Designing a nanobody against a phage terminase small subunit

The target is a P27 family phage terminase small subunit from Bradyrhizobium.

Target sequence: MTKSNGTAPKHLRKESGEFFKHVMRDFDLDEHHVILLTKACEALDRIEEARAAIKTHGLTYTDRFGTPRARTEVAIERDNRLAVARLFRELGLDLAADGKTAPPALPANR

Starting nanobody, numbered sequentially like the target: QVQLQESGGGLVQAGGSLRLSCAASGNITSDYRMGWYRQAPGKEREFVAGIFLTVLPDYADSVKGRFTISRDNAKNTVYLQMNSLKPEDTAVYYCAVTRLYPRSSGSAIYYWGQGTQVTVSS

Predicted starting complex, target first:
Amino acid sequence: MTKSNGTAPKHLRKESGEFFKHVMRDFDLDEHHVILLTKACEALDRIEEARAAIKTHGLTYTDRFGTPRARTEVAIERDNRLAVARLFRELGLDLAADGKTAPPALPANR
Amino acid sequence: QVQLQESGGGLVQAGGSLRLSCAASGNITSDYRMGWYRQAPGKEREFVAGIFLTVLPDYADSVKGRFTISRDNAKNTVYLQMNSLKPEDTAVYYCAVTRLYPRSSGSAIYYWGQGTQVTVSS
Repeated sequence: MTKSNGTAPKHLRKESGEFFKHVMRDFDLDEHHVILLTKACEALDRIEEARAAIKTHGLTYTDRFGTPRARTEVAIERDNRLAVARLFRELGLDLAADGKTAPPALPANR
Repeated sequence: QVQLQESGGGLVQAGGSLRLSCAASGNITSDYRMGWYRQAPGKEREFVAGIFLTVLPDYADSVKGRFTISRDNAKNTVYLQMNSLKPEDTAVYYCAVTRLYPRSSGSAIYYWGQGTQVTVSS
């Protein structure tokens, strides 16, 4: 169980851990939602790791028989992106920018 | 407090490309979403693209497949690569930063840049 608003689970990477702490600070989550938030942060970390590996190694490798195969990181990235979308929906977090946020007044007028 | 500085706008022929940059100064954290909006003459400001962290981009339907948003968290900078530009993409493009507060709309914080003009000629 997370102890305080300033503490994230130690296994989270820096950026997802900061996100975790800010959600915990701004919302009063019950235990179920804390578990979902933790899983969402884990999925974000897997996406980042998979994208880094793909950037370094490419989308494919050649197996021992000379056949090109997709790297497993391609599926990891895709599956965790879907998981984040589902977990964020269940948590009530909105990632979509729908244009409903009020724009500022025209910058030149302020 | 966050300050946003756009760059990269200009005049380009239809079919061409531009890359916009927006450097954020100040305390940008992982709960901030960065994005781009645009306002054409006689139209309301509209969403173009946004990205959470470096890995969750989102796009308006009118730009999907042509525009790519990316983010370098180490530099607190968001980029918008605009390809296959059309005259209807002509607008002032604004960088924006907001937080993810879908459970409480009263906690949303917006920071806006001053805008950069993109003009696409036929």

Every structure and every effect on binding here comes from computer prediction, not from measurement.

1. Does L56F improve, impair or maintain binding? It likely impairs it. Leu56, in the binder's CDR2, packs against the target's Leu44, whereas the mutant cannot be placed with confidence. Both side chains are hydrophobic, so the trouble may be the shape of the larger, rigid ring.

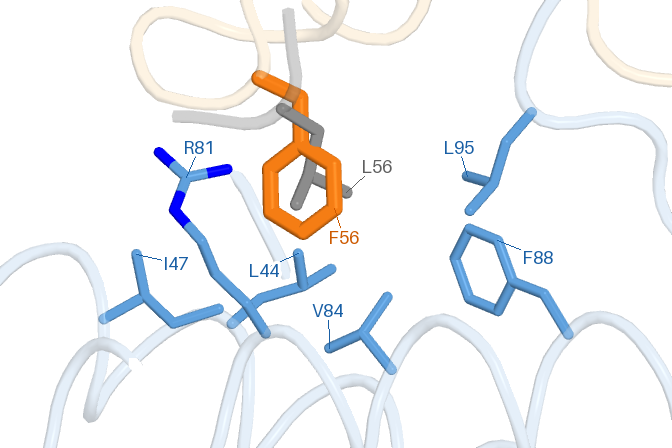
L56F near target Leu44, Ile47 and Phe88, with the old side chain gray, the new one orange and target residues blue. The close-ups each come from a single predicted structure, whose polar contacts are dashed; a bond that most other predictions lack is treated as absent in the text.

2. Does L53K make the nanobody bind better? No, it is predicted to bind worse. The binder's Leu53, also in CDR2, rests on the same target Leu44, and with lysine no reliable arrangement emerges. A charge is probably costly against this nonpolar surface.

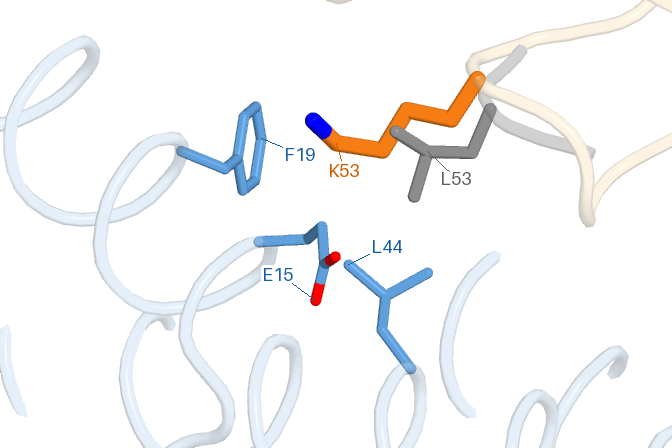
L53K with target Glu15, Phe19 and Leu44.

3. Is L53G tolerated without loss of affinity? No, predicted affinity falls, and the binding mode is uncertain. Glycine leaves no side chain to meet the target's Leu44, which suggests that this position needs nonpolar bulk as well as neutrality.

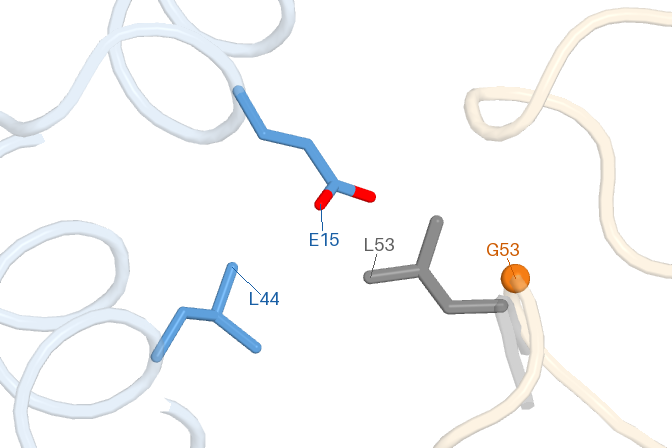
L53G with target Glu15 and Leu44.

4. Does Y101A affect binding? It doesn't appear to in the prediction. Tyr101, in the binder's CDR3, lies against the target's Phe27, and alanine keeps that contact, while binder Arg33 picks up target Leu95. The ring seems dispensable, but the starting design remains the running best.

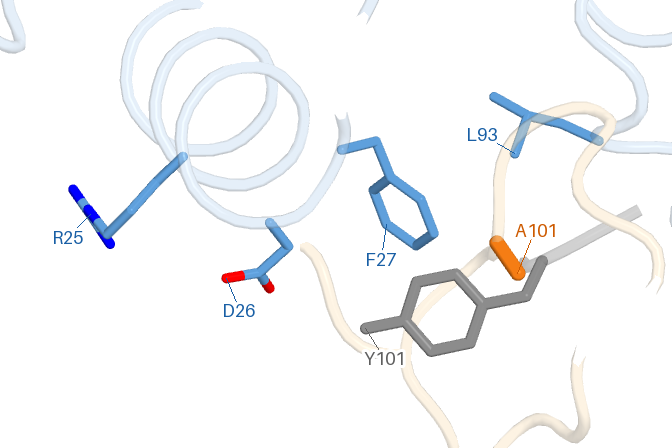
Y101A with target Asp26, Phe27 and Leu93.

5. Does T29N+Y101R leave the target more firmly bound? Yes, more firmly in the model, and this mutant becomes the running best. In CDR1, Asn29 packs on the target's His22 as threonine did, while Arg101 only grazes target Phe27, Gly92 and Leu93. Elsewhere, binder Thr54 gains a backbone hydrogen bond to target Glu15, and binder Pro57 and Trp112 reach target Arg51 and Pro107, respectively. The gain may lie in these indirect adjustments, and neither substitution can be credited alone.

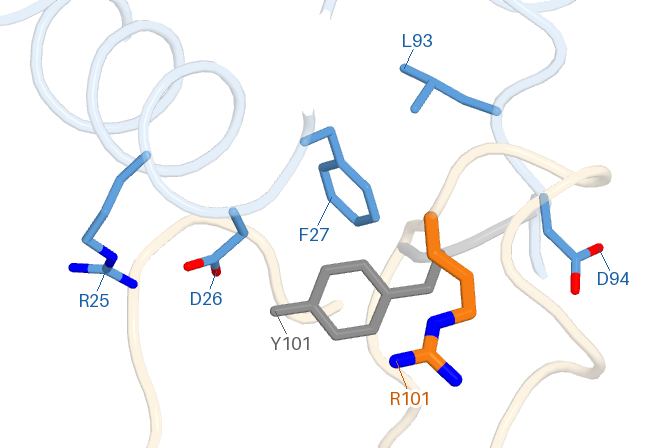
Y101R, from T29N+Y101R, with target Phe27, Leu93 and Asp94.

6. What would you expect S105I to do to binding? It likely weakens it. Ser105, in the binder's CDR3, has no lasting contact with the target, yet isoleucine leaves the model unsure how the proteins meet. The contacts do not explain this loss.

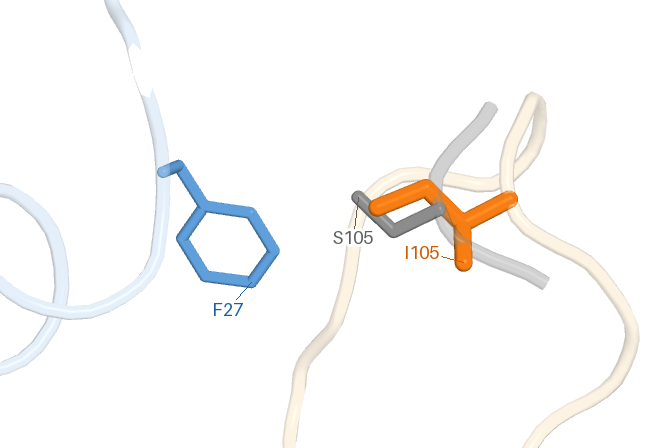
S105I with target Phe27.

7. Is T54R a better binder than the running best? No, predicted binding is worse. Thr54, in CDR2, packs against the target's Glu15 and forms hydrogen bonds with it, including through the backbone. Arginine might seem a natural partner for glutamate, but it yields no dependable complex. A short polar side chain probably suits this close fit better than a long charged one.

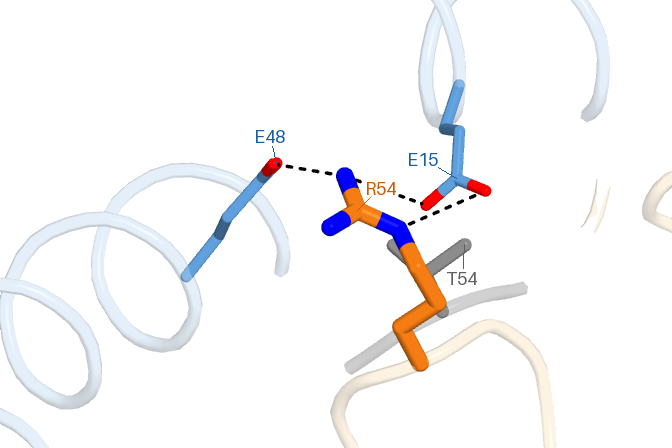
T54R with target Glu15 and Glu48.

8. Can the binder accept R33N and keep its affinity? No, predicted affinity drops sharply. In the running best, Arg33 of CDR1 lies against Ala96 in a target loop, and the mutant has no well-defined placement. Asparagine may be too short to reach the loop, though the loss is large for so modest a contact.

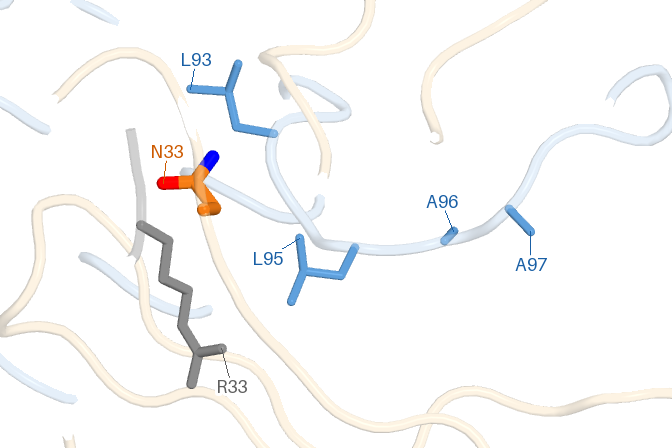
R33N with target Leu95, Ala96 and Ala97.

9. Does P57E change how well the target is bound? Apparently not, as predicted binding stays about level. Pro57, in CDR2, packs on the target's Arg51, whereas glutamate forms a salt bridge with it and a backbone hydrogen bond to target Arg81. Binder Val55 gains backbone hydrogen bonds to both arginines, but binder Trp112 loses target Pro107. The new polar bonds may only repay the cost of shedding water, and proline stays.

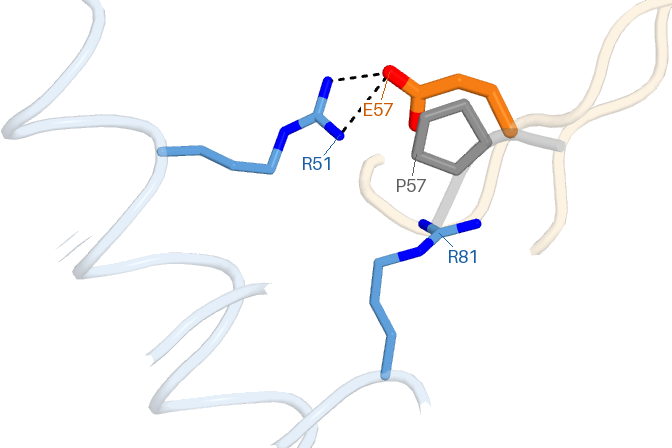
P57E with target Arg51 and Arg81.

10. Does L53E hold the target more firmly than the running best does? No, far less firmly in the prediction. The binder's Leu53 now touches target Glu15 as well as Leu44, and glutamate gives no trustworthy pose. Like lysine and glycine, it removes a hydrophobic side chain, and repulsion from Glu15 could explain why it fares worse still.

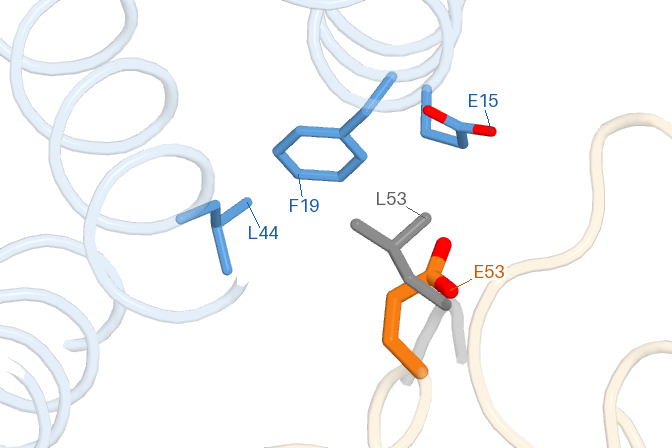
L53E with target Glu15, Phe19 and Leu44.

11. Will F52E strengthen, weaken or preserve binding? It likely weakens it greatly. Phe52, in the binder's CDR2, packs against the target's helical Phe19 and Phe88, and the mutant cannot be positioned reliably. Losing this aromatic cluster and bringing a charge up to two nonpolar rings are both plausible penalties.

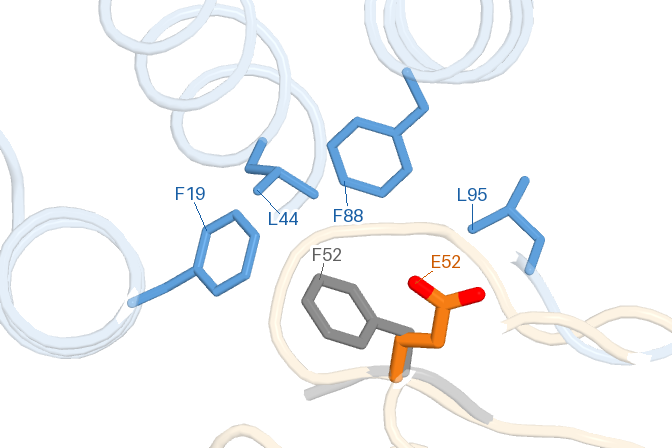
F52E, laid onto the earlier design's pose, with target Phe19, Leu44, Phe88 and Leu95.

12. Does S105T make for tighter binding? No, binding is predicted to worsen, and the pose is uncertain. Again the contacts offer no explanation, since binder Ser105 has no steady partner on the target. Threonine and isoleucine both branch next to the backbone, which might disturb the shape of CDR3.

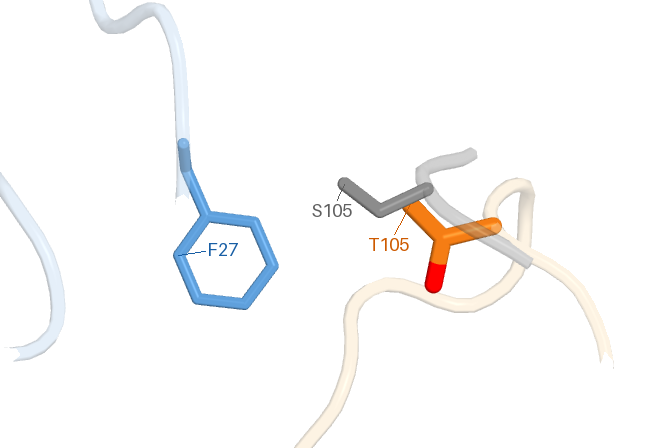
S105T with target Phe27.

13. Does affinity survive S30Y+R33S? No, the predicted loss is large. In CDR1, Ser30 hydrogen-bonds to the target's His22 and to the backbone of its Phe19, while Arg33 rests on target Ala96. The mutant has no convincing placement. Tyrosine may crowd the helix, and serine, like asparagine, shortens position 33, but their effects cannot be separated.

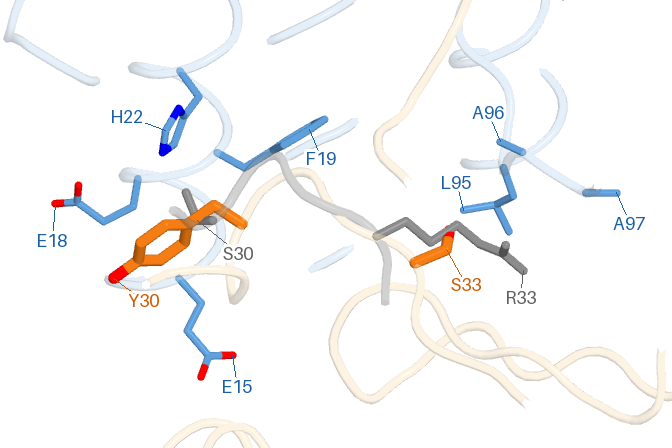
S30Y+R33S with target Phe19, His22 and Ala96.

14. Does P102F have any effect on binding? It seems to: predicted binding improves, and the mutant becomes the running best. In CDR3, Pro102 touches only the target's Phe27, whereas phenylalanine also reaches target Leu29 and Leu93. The ring plausibly covers more of this hydrophobic patch between loops. Binder Arg101 also gains a salt bridge with target Asp94, and binder Phe52 meets target Leu95, although binder Trp112 loses target Pro107.

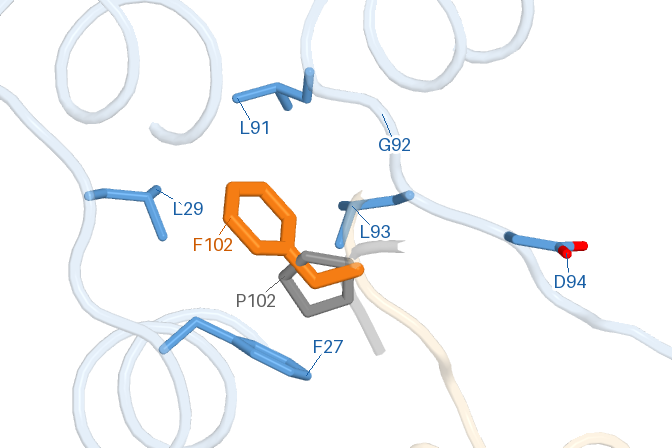
P102F with target Phe27, Leu29, Leu93 and Asp94.

15. Is the target bound more firmly with D31L? Yes, far more firmly in the model, so this is the new running best. Asp31, in CDR1, packs on the target's Phe19 and His22, and leucine extends that contact to target Val23, Asp26 and Phe27. Binder Ser30 and Arg99 also gain packing on target Phe19 and Phe27, respectively. Leucine probably fills a largely nonpolar hollow, while removing a negative charge that sat near target Asp26 in the starting design.

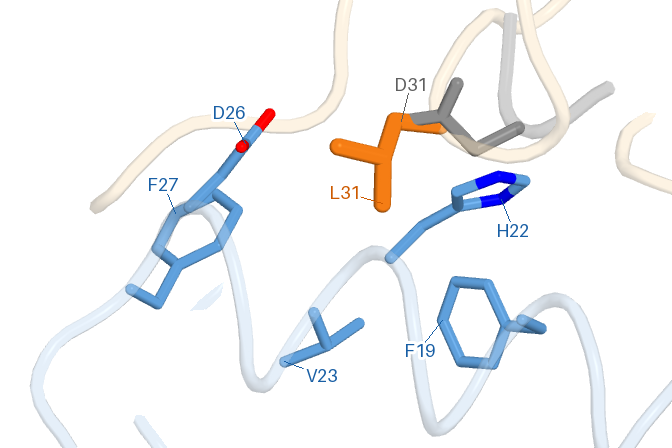
D31L with target Phe19, His22, Val23, Asp26 and Phe27.

16. Does S107E+A108P raise, lower or maintain affinity? It likely maintains it. Neither original CDR3 residue touches the target consistently. Glu107 does not either, while Pro108 settles against target Ala96. This small contact seems to add little, and the pair is not carried forward.

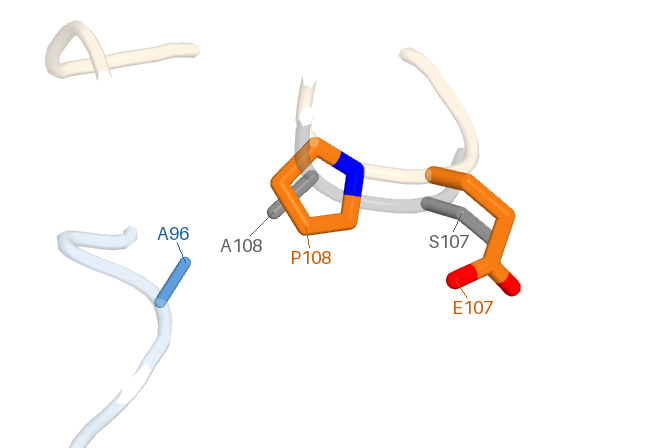
S107E+A108P with target Ala96.

17. Does L31Y bind better than the running best? No, it is predicted to bind far worse. Tyrosine keeps the target's Phe19 and His22 but gives up leucine's contacts with Val23, Asp26 and Phe27. Binder Ser30 and Leu53 also lose target Phe19, and binder Arg99 loses target Phe27, with only a new contact between binder Tyr110 and target Pro103 in return. The hollow seems to suit a compact aliphatic side chain better than either a charge or a broad ring.

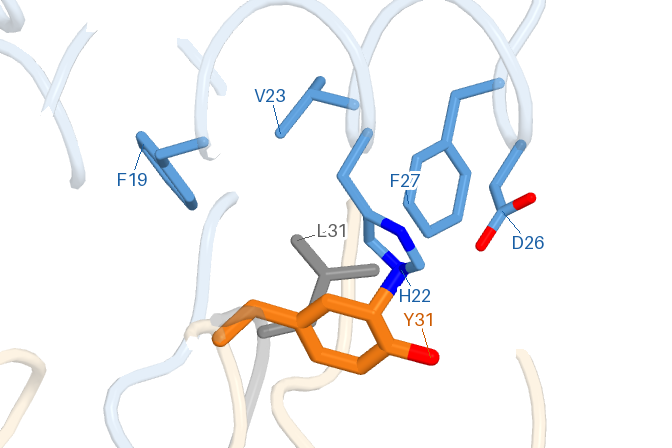
L31Y with target Phe19, His22, Val23, Asp26 and Phe27.

18. Is A108P on its own tolerated without loss of affinity? Yes, with predicted affinity about unchanged. Proline again touches the target's Ala96, where alanine had no steady contact, and binder Leu56 reaches target Arg81. Extra contacts need not add strength, and the running best stands.

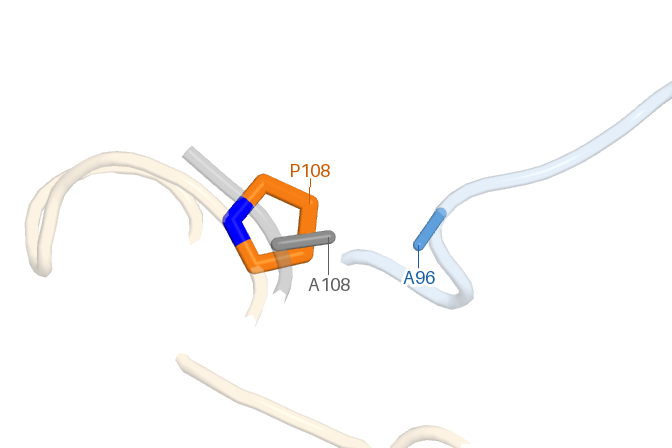
A108P with target Ala96.

The best design overall is T29N+D31L+Y101R+P102F, which has a confidently modelled interface and is predicted to bind far better than the starting nanobody.

Final sequence: QVQLQESGGGLVQAGGSLRLSCAASGNINSLYRMGWYRQAPGKEREFVAGIFLTVLPDYADSVKGRFTISRDNAKNTVYLQMNSLKPEDTAVYYCAVTRLRFRSSGSAIYYWGQGTQVTVSS

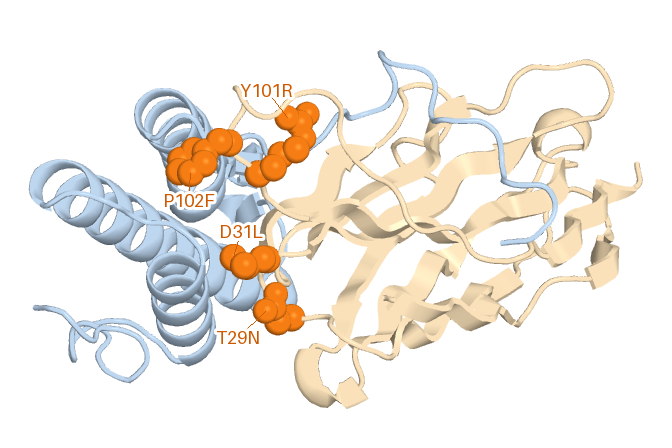
The final complex, with the target pale blue, the binder pale orange and side chains that differ from the start as orange spheres.

Against this target, the predictions favor hydrophobic side chains of well-matched size. On the binder, that means leucine at 31 for the hollow around target Phe19, Val23 and Phe27, and phenylalanine at 102 for target Phe27, Leu29 and Leu93. In CDR2, it means phenylalanine at 52 against target Phe19 and Phe88, and leucines at 53 and 56 against target Leu44.

Around this core, the predictions favor keeping binder Thr54 beside target Glu15 and the long Arg33 by the target loop bearing Ala96 and Ala97. The final model also has binder Ser30 hydrogen-bonded to target His22, and binder Arg99 and Arg101 paired with target Asp26 and Asp94, respectively, though none of these was changed alone. Binder positions 57, 107 and 108 appear more forgiving. The predictions argue against charges at 52 or 53, glycine at 53, aspartate at 31, aromatic rings at 31 or 56, arginine at 54, a shorter side chain at 33, and threonine or isoleucine at 105.